Scientist: What is the target, and where does the binder sit on it?

Colleague: It is the chloroplast version of translation initiation factor IF-1, from Lamiales, a protein that helps start protein synthesis.
Target sequence: MTEQKWIHEGLITESLPNGMFRVQLDNGDVVLGYISGKIRRSFIRILPGDKVKIEGSRYDSTRGRIIYRLPKKDSKDSKKDSKDSKKDSKD
The site combines strand residues, including E14, R22, D29, V30, V31, L32 and R63, with loop residues N27, R58, Y59, S61 and T62. So it offers a greasy patch with charged and polar groups around it.

Scientist: The binder is a nanobody, numbered straight along its chain.
Starting binder: QVKLEESGGGLVQAGGSLRLSCAASGSTSNLLNMGWFRQAPGKEREFVADIRIGTGNTYYADSVKGRFTIYRDNYKNTVYLQMNSLKPEDTAVYYCNAVDVRTAEDYWGQGTQVTVSS

This is the structural model for those sequences.
Amino acid sequence: MTEQKWIHEGLITESLPNGMFRVQLDNGDVVLGYISGKIRRSFIRILPGDKVKIEGSRYDSTRGRIIYRLPKKDSKDSKKDSKDSKKDSKD
Amino acid sequence: QVKLEESGGGLVQAGGSLRLSCAASGSTSNLLNMGWFRQAPGKEREFVADIRIGTGNTYYADSVKGRFTIYRDNYKNTVYLQMNSLKPEDTAVYYCNAVDVRTAEDYWGQGTQVTVSS
């Protein structure tokens, strides 16, 4: 069994039914994204215009798991740097 | 809705070739891809190849790279899987698959049997 985990950055272009999203990848392809359980439990809303990291777990190249929401390009500076120290203290 | 119709399966000796076809009909304007999965007896269905409608990018399982080629008819919603240098382990039911990018629905064909004898 061949498994390949790919990770791309993508832009959310549309919200779709059943918690799915249309994602334009940095390689030009469009895939269907779904949010990870961790994102869902963190009450993070994914909206059109958001940039995300998205991963696939095999040759299913049409779907990927949204694992991280990135700051928007023009609003990226609104976040602080202190999160790194909290991450180290929270294992 | 989308209908997928496969053809081209059959019995072939090892080292031979077959070409599968899959024609899509119905509401096809939102298809993200068209491609192929296969399922051998007692095994899980596995990815074989697909082509992205928007970019034309193609993707292959490692087990078929260099032997199988997927391509699309420029004028129809039809994709082909050219299978060369066939091996007995390629024996399976081959299913056409497409995904609708607006509804996230998968569409599947009924499957076509490919049997490779030694």
How are the changes judged?

Colleague: Purely by computation: the structures and the effects on binding are model predictions, and nothing has been tested at the bench. A substitution that improves the prediction joins the parent; otherwise the parent stays.

Scientist: Round one is L32I. Binder L32, in CDR1, packs against target V30, V31 and T62. What verdict would you give L32I for binding the target?

Colleague: Favourable; predicted binding goes up, and I32 joins the parent. I32 is modelled against target V30 alone, while binder Y59 gains a hydrogen bond to target N27. Isoleucine is as greasy as leucine but branched differently, so shape may matter; the contact list doesn't settle it.

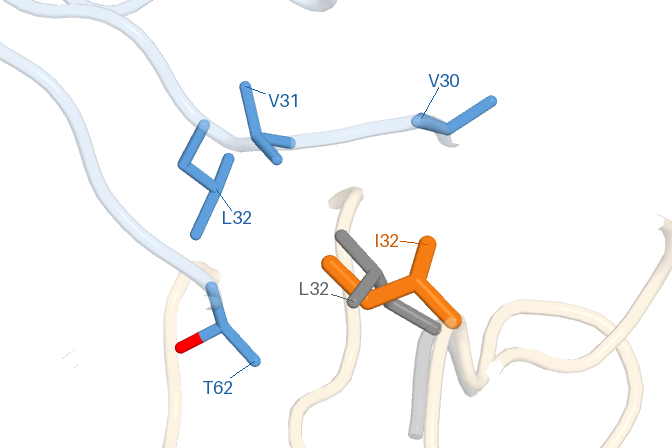
L32I on the binder, old side chain gray and new one orange, with target V30, V31, L32 and T62 in blue. Dashes in these pictures mark polar contacts in a single prediction; some don't hold up in repeat predictions, and the text doesn't count them.

Scientist: Next, R52K/E105Q. In CDR2, binder R52 forms a salt bridge with target D29, packs on D29 and S61, and hydrogen-bonds to S61. In CDR3, E105 only comes near target R63. Does R52K/E105Q weaken the interaction between the binder and the target?

Colleague: No, the predicted interaction tightens, and both substitutions are carried forward. K52 keeps the packing and the S61 hydrogen bonds but not the salt bridge; Q105 has no steady contact. Binder N57 also stops packing on D29. These contacts don't explain the gain, and the two changes can't be separated.

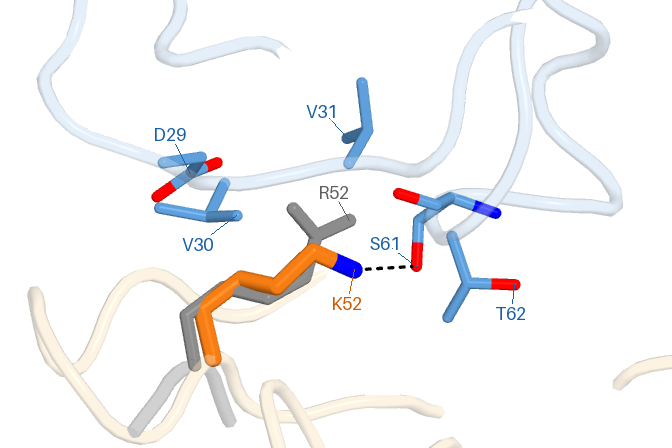
R52K on the binder, beside target D29, V30, V31, S61 and T62.

Scientist: Now A104P/D106G, both in CDR3. Binder A104 packs on target L32 and its backbone hydrogen-bonds to target R63; D106 forms a salt bridge with that same R63. Real talk, is A104P/D106G bad news for binding?

Colleague: Yes, predicted binding suffers badly, so the parent stands. P104 hardly meets the target and G106 has no steady contact. Losing the negative charge opposite positive R63 is a likely contributor, though P104 may share the blame.

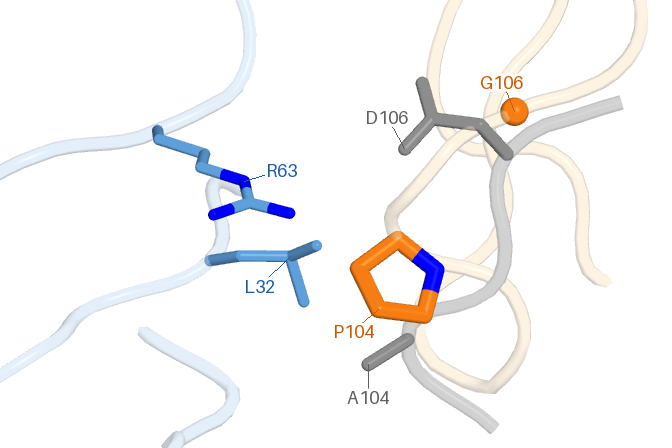
A104P and D106G on the binder, near target L32 and R63.

Scientist: I32W/Y59S next. Binder I32 packs on target V30 and V31; Y59, in CDR2, hydrogen-bonds to target N27 and D29 and packs on S61. True or false: I32W/Y59S would boost the binder's affinity for the target.

Colleague: False; predicted affinity drops sharply. The model can't place this variant reliably, so there are no new contacts to read. Tryptophan may simply be too bulky for the spot, but Y59S changes at the same time.

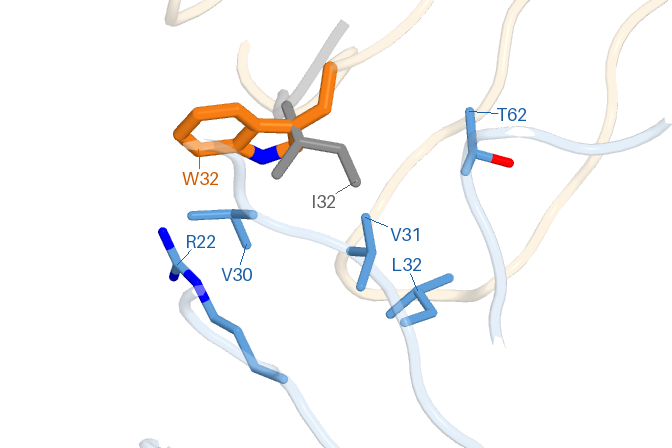
I32W on the binder, with target R22, V30, V31, L32 and T62.

Scientist: With the parent unchanged, take I32T/T55N. Binder T55, in CDR2, packs on target G28 and D29 and hydrogen-bonds to D29; I32 still covers V30 and V31. What verdict would you give it for binding?

Colleague: Unfavourable; predicted binding goes down a long way. T32 and N55 hydrogen-bond to the backbones of target V30 and G28 respectively, and N55 keeps its D29 bond. Binder N57, V99 and A104 even pick up contacts with target N27, L32 and M20. My inference is that the new polar contacts don't repay the packing lost at both positions.

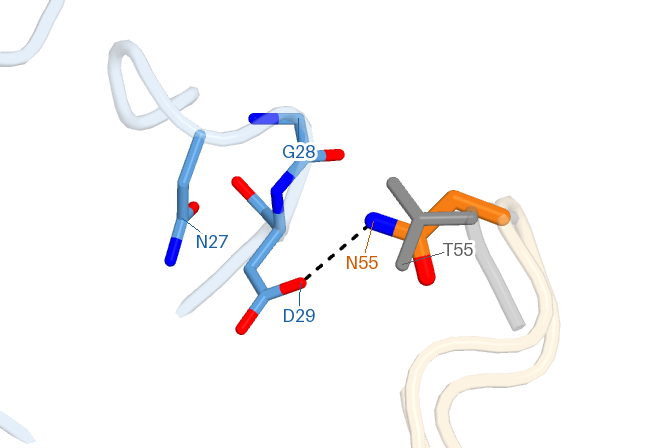
T55N on the binder, facing target N27, G28 and D29.

Scientist: R102S stands alone. Binder R102, in CDR3, forms a salt bridge with target E14. Does R102S weaken the interaction?

Colleague: No, the interaction is essentially unaffected by the model's reckoning, and R102 stays in the parent. S102 merely comes near target L16. That salt bridge probably adds little overall, perhaps because both charges are also comfortable in water.

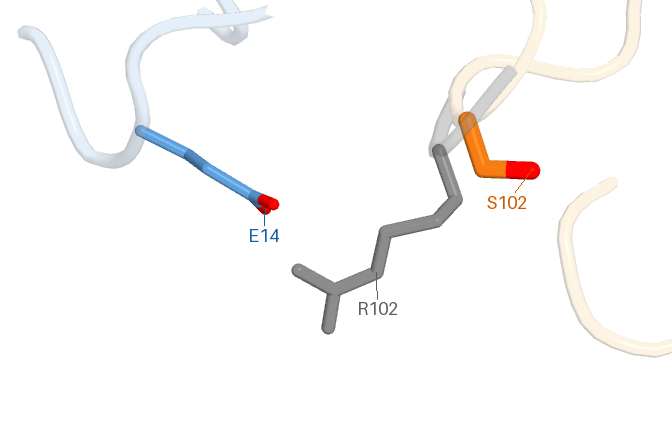
R102S on the binder, opposite target E14.

Scientist: K52F/Q105E, then. Binder K52 packs on target D29 and S61 and hydrogen-bonds to S61, while Q105 touches nothing steadily. Is this pair bad news for binding?

Colleague: No, it's neutral news: predicted binding hardly moves, and the parent is kept. F52 packs on target D29, V31, S61 and T62 but gives up the hydrogen bonds. E105 only approaches R63, and binder N57 packs on D29 again. Greasy contact may be standing in for the polar contact at 52.

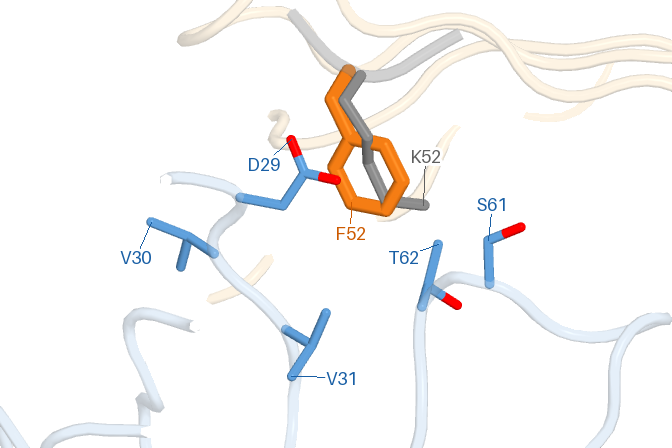
K52F on the binder, among target D29, V30, V31, S61 and T62.

Scientist: D50L/Y59W/V99W changes three positions. Binder D50, in CDR2, hydrogen-bonds to target S61; Y59 reaches N27, D29 and S61; V99, in CDR3, packs on T62. True or false: it would boost affinity.

Colleague: False; predicted affinity falls heavily, and no reliable pose emerges. Leucine's side chain can't replace D50's hydrogen bond, and two tryptophans add a lot of bulk. Which change does the most harm is unknown.

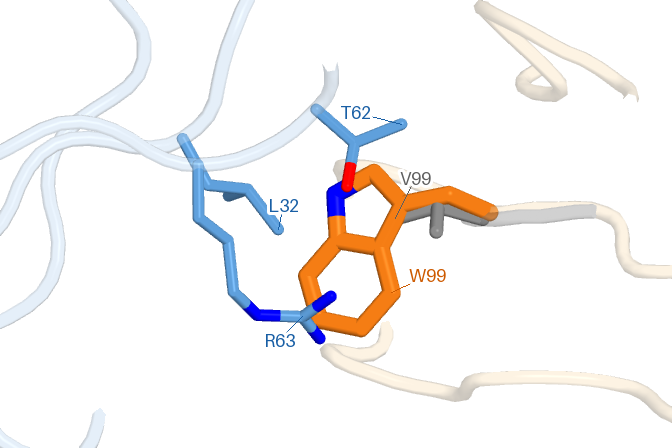
V99W laid onto the earlier design's pose, near target L32, T62 and R63.

Scientist: Back to CDR1 for I32F. Binder I32 packs on target V30 and V31. What verdict for binding?

Colleague: Neutral; predicted binding is flat, so I32 remains. F32 packs on target V30, L32 and T62, while binder V101 loses its contact with L32. Phenylalanine is also greasy, so one set of nonpolar contacts seems to replace another.

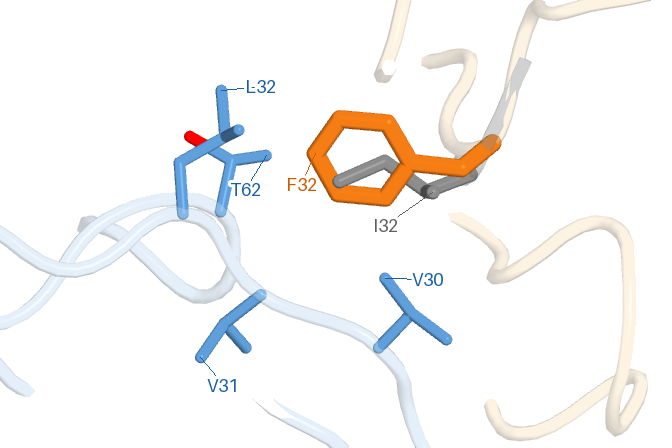
I32F on the binder, with target V30, V31, L32 and T62.

Scientist: K52Y/T55N: binder K52 touches target D29 and S61, and T55 touches G28 and D29. Does this weaken the interaction?

Colleague: Yes, the model expects it to weaken greatly, and gives no trustworthy pose. Asparagine lacks threonine's methyl group, so lost packing at 55 may contribute. T55N has now appeared in two poor rounds, but never alone.

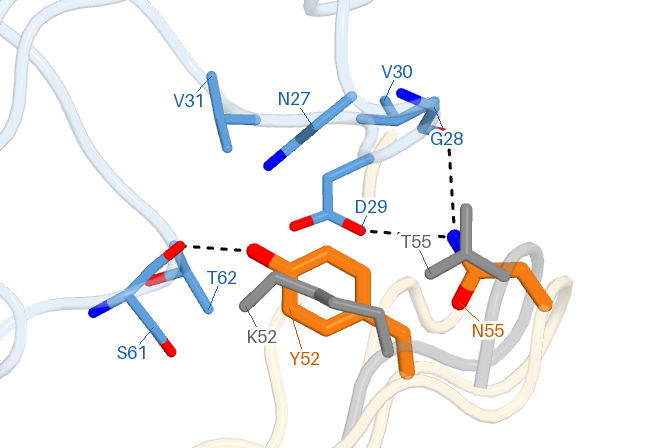
K52Y and T55N on the binder, around target N27, G28, D29, V30, V31, S61 and T62.

Scientist: I32A/K52L/Y59V now. In the parent, I32 covers target V30 and V31, K52 meets D29 and S61, and Y59 bonds to N27 and D29 and packs on S61. Bad news?

Colleague: Yes, predicted binding suffers severely, again without a dependable pose. Alanine offers much less greasy surface to V30 and V31, which may be part of it. The three effects can't be untangled.

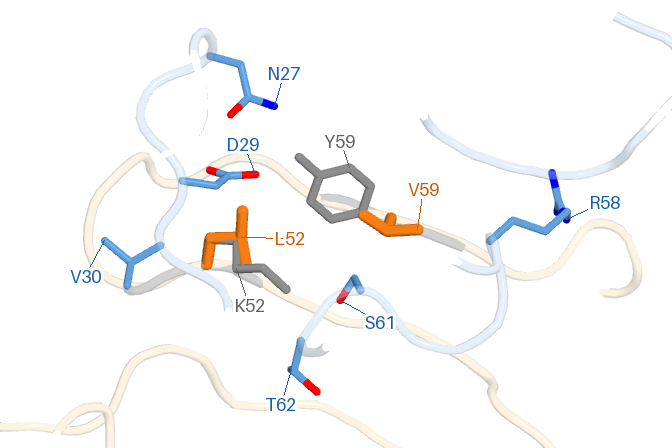
K52L and Y59V laid onto the earlier design's pose, near target N27, D29, V30, R58, S61 and T62.

Scientist: V101T/A104G, both in CDR3. Binder V101 packs on target R22 and L32; A104 packs on L32 and uses its backbone to bond R63. True or false: this pair would boost affinity.

Colleague: False; predicted affinity goes down, and the parent holds. T101 hydrogen-bonds to R22, and G104 keeps only the backbone bond. Binder I32 shifts from target V30 to L32, and V99 now packs on R63. Both substitutions trim greasy surface facing L32, a plausible reason for the loss.

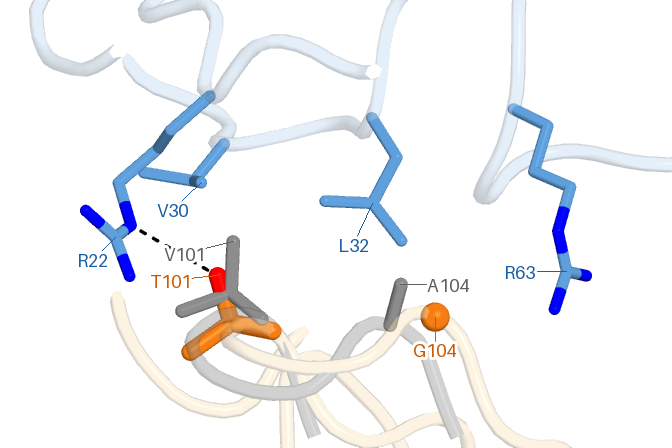
V101T and A104G on the binder, with target R22, V30, L32 and R63.

Scientist: I53S/Y59N/V101I follows. Binder I53, in CDR2, has no steady contact; Y59 bonds to target N27 and D29 and packs on S61; V101 packs on R22 and L32. What verdict?

Colleague: Favourable; predicted binding goes up, and all three enter the parent. I101 adds target V30 to its packing, S53 still touches nothing, and N59 is only near S61. K52 now bonds to the backbones of V30 and S61, but loses its other S61 contacts. The longer greasy side chain at 101 may help, though no round isolates it.

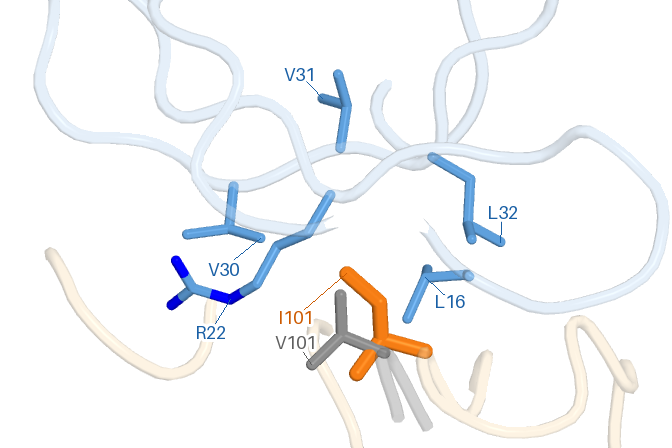
V101I on the binder, beside target L16, R22, V30, V31 and L32.

Scientist: On that new parent, D106E. Binder D106 holds its salt bridge with target R63. Does D106E weaken the interaction?

Colleague: Yes, it is predicted to weaken it. E106 keeps the salt bridge and also packs on R63, but binder I32 no longer packs on V30. The charge is unchanged, so glutamate's extra length is the likelier problem.

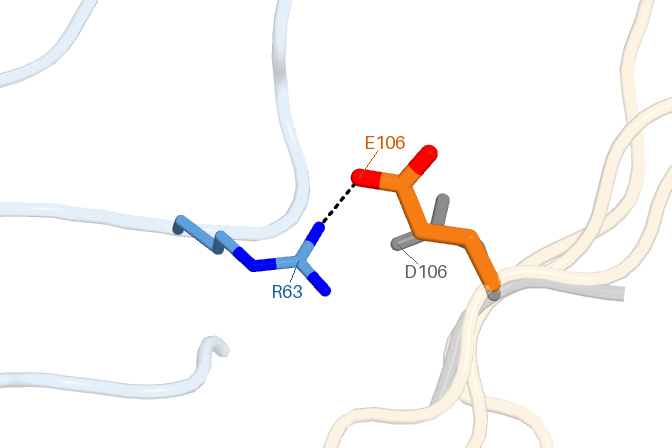
D106E on the binder, facing target R63.

Scientist: I32L/K52R: in the parent, I32 packs on target V30 and T62, while K52 packs on D29 and bonds to the V30 and S61 backbones. Is it bad news?

Colleague: Yes, predicted binding suffers a large loss. Yet L32 packs on target V30 and L32, and R52 keeps K52's contacts while adding packing on S61 and T62 and another S61 bond. The contacts don't account for the drop.

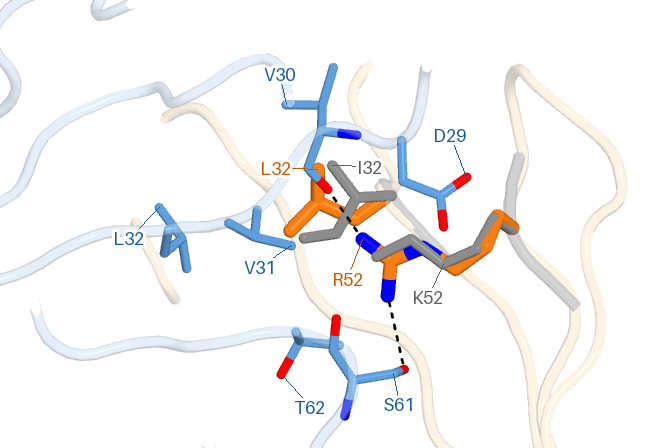
K52R and I32L on the binder, near target D29, V30, V31, L32, S61 and T62.

Scientist: I32L/G54R/I101V. Binder G54, in CDR2, has no steady contact; I32 packs on target V30 and T62, and I101 on R22, V30 and L32. True or false: it would boost affinity.

Colleague: False; predicted affinity goes down. R54 bonds to the backbone of target G28 but sits close to R22, another positive charge, which may hurt. L32 moves to V31 and L32, and V101 loses V30. K52 swaps its V30 bond for more S61 contact, and A104 leaves L32. No single change can be blamed.

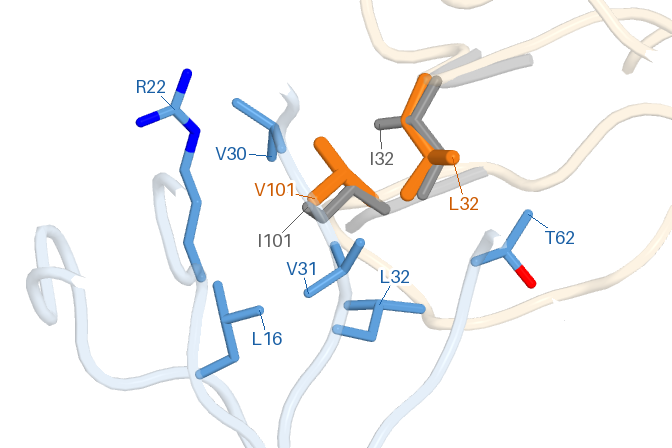
I101V and I32L on the binder, around target L16, R22, V30, V31, L32 and T62.

Scientist: And D50S/V99I? Binder D50 hydrogen-bonds to target S61, and V99 packs on T62. What verdict for binding?

Colleague: Unfavourable; predicted binding drops steeply, with no pose worth reading. Serine is shorter than aspartate and uncharged, so the S61 contact may be lost, but V99I could matter too.

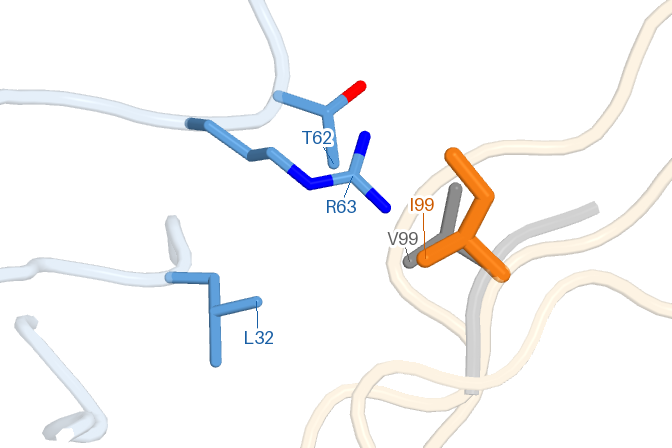
V99I on the binder, near target L32, T62 and R63.

Scientist: Where does that leave the best design?

Colleague: It is the parent from the I53S/Y59N/V101I round, which also carries L32I and R52K/E105Q. It is predicted to bind far better than the start, with a confidently modelled interface.
Final binder: QVKLEESGGGLVQAGGSLRLSCAASGSTSNLINMGWFRQAPGKEREFVADIKSGTGNTNYADSVKGRFTIYRDNYKNTVYLQMNSLKPEDTAVYYCNAVDIRTAQDYWGQGTQVTVSS

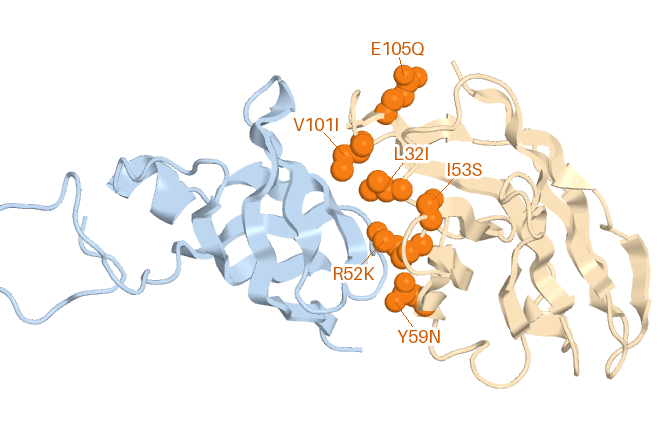
The whole final complex, target pale blue and binder pale orange, with the side chains that differ from the start as orange spheres.

Scientist: So what does this target want from a binder?

Colleague: The predictions favor greasy, well-fitted side chains over the target's V30, V31 and L32. At binder 32, isoleucine beats leucine in a direct comparison and phenylalanine holds level; tryptophan, threonine and alanine appear only in losing combinations. At 101, keep isoleucine or valine. At 104, keep alanine, since proline and glycine both came in losing pairs.

Around that patch, the polar contacts look specific. Aspartate at 106 suits target R63, and even glutamate is predicted to be worse. Keep D50 for S61, V99 for T62 and T55 for G28 and D29, with the caution that none was changed alone. Lysine is the safest choice at 52; phenylalanine held level there, alongside Q105E.

R102 looks optional despite its salt bridge. Position 59 can lose its tyrosine, at least alongside I53S and V101I. Avoid extra bulk at 32 or 99, and be wary of new positive charge near target R22. Above all, don't just count contacts: several variants gained some and were still predicted to bind worse.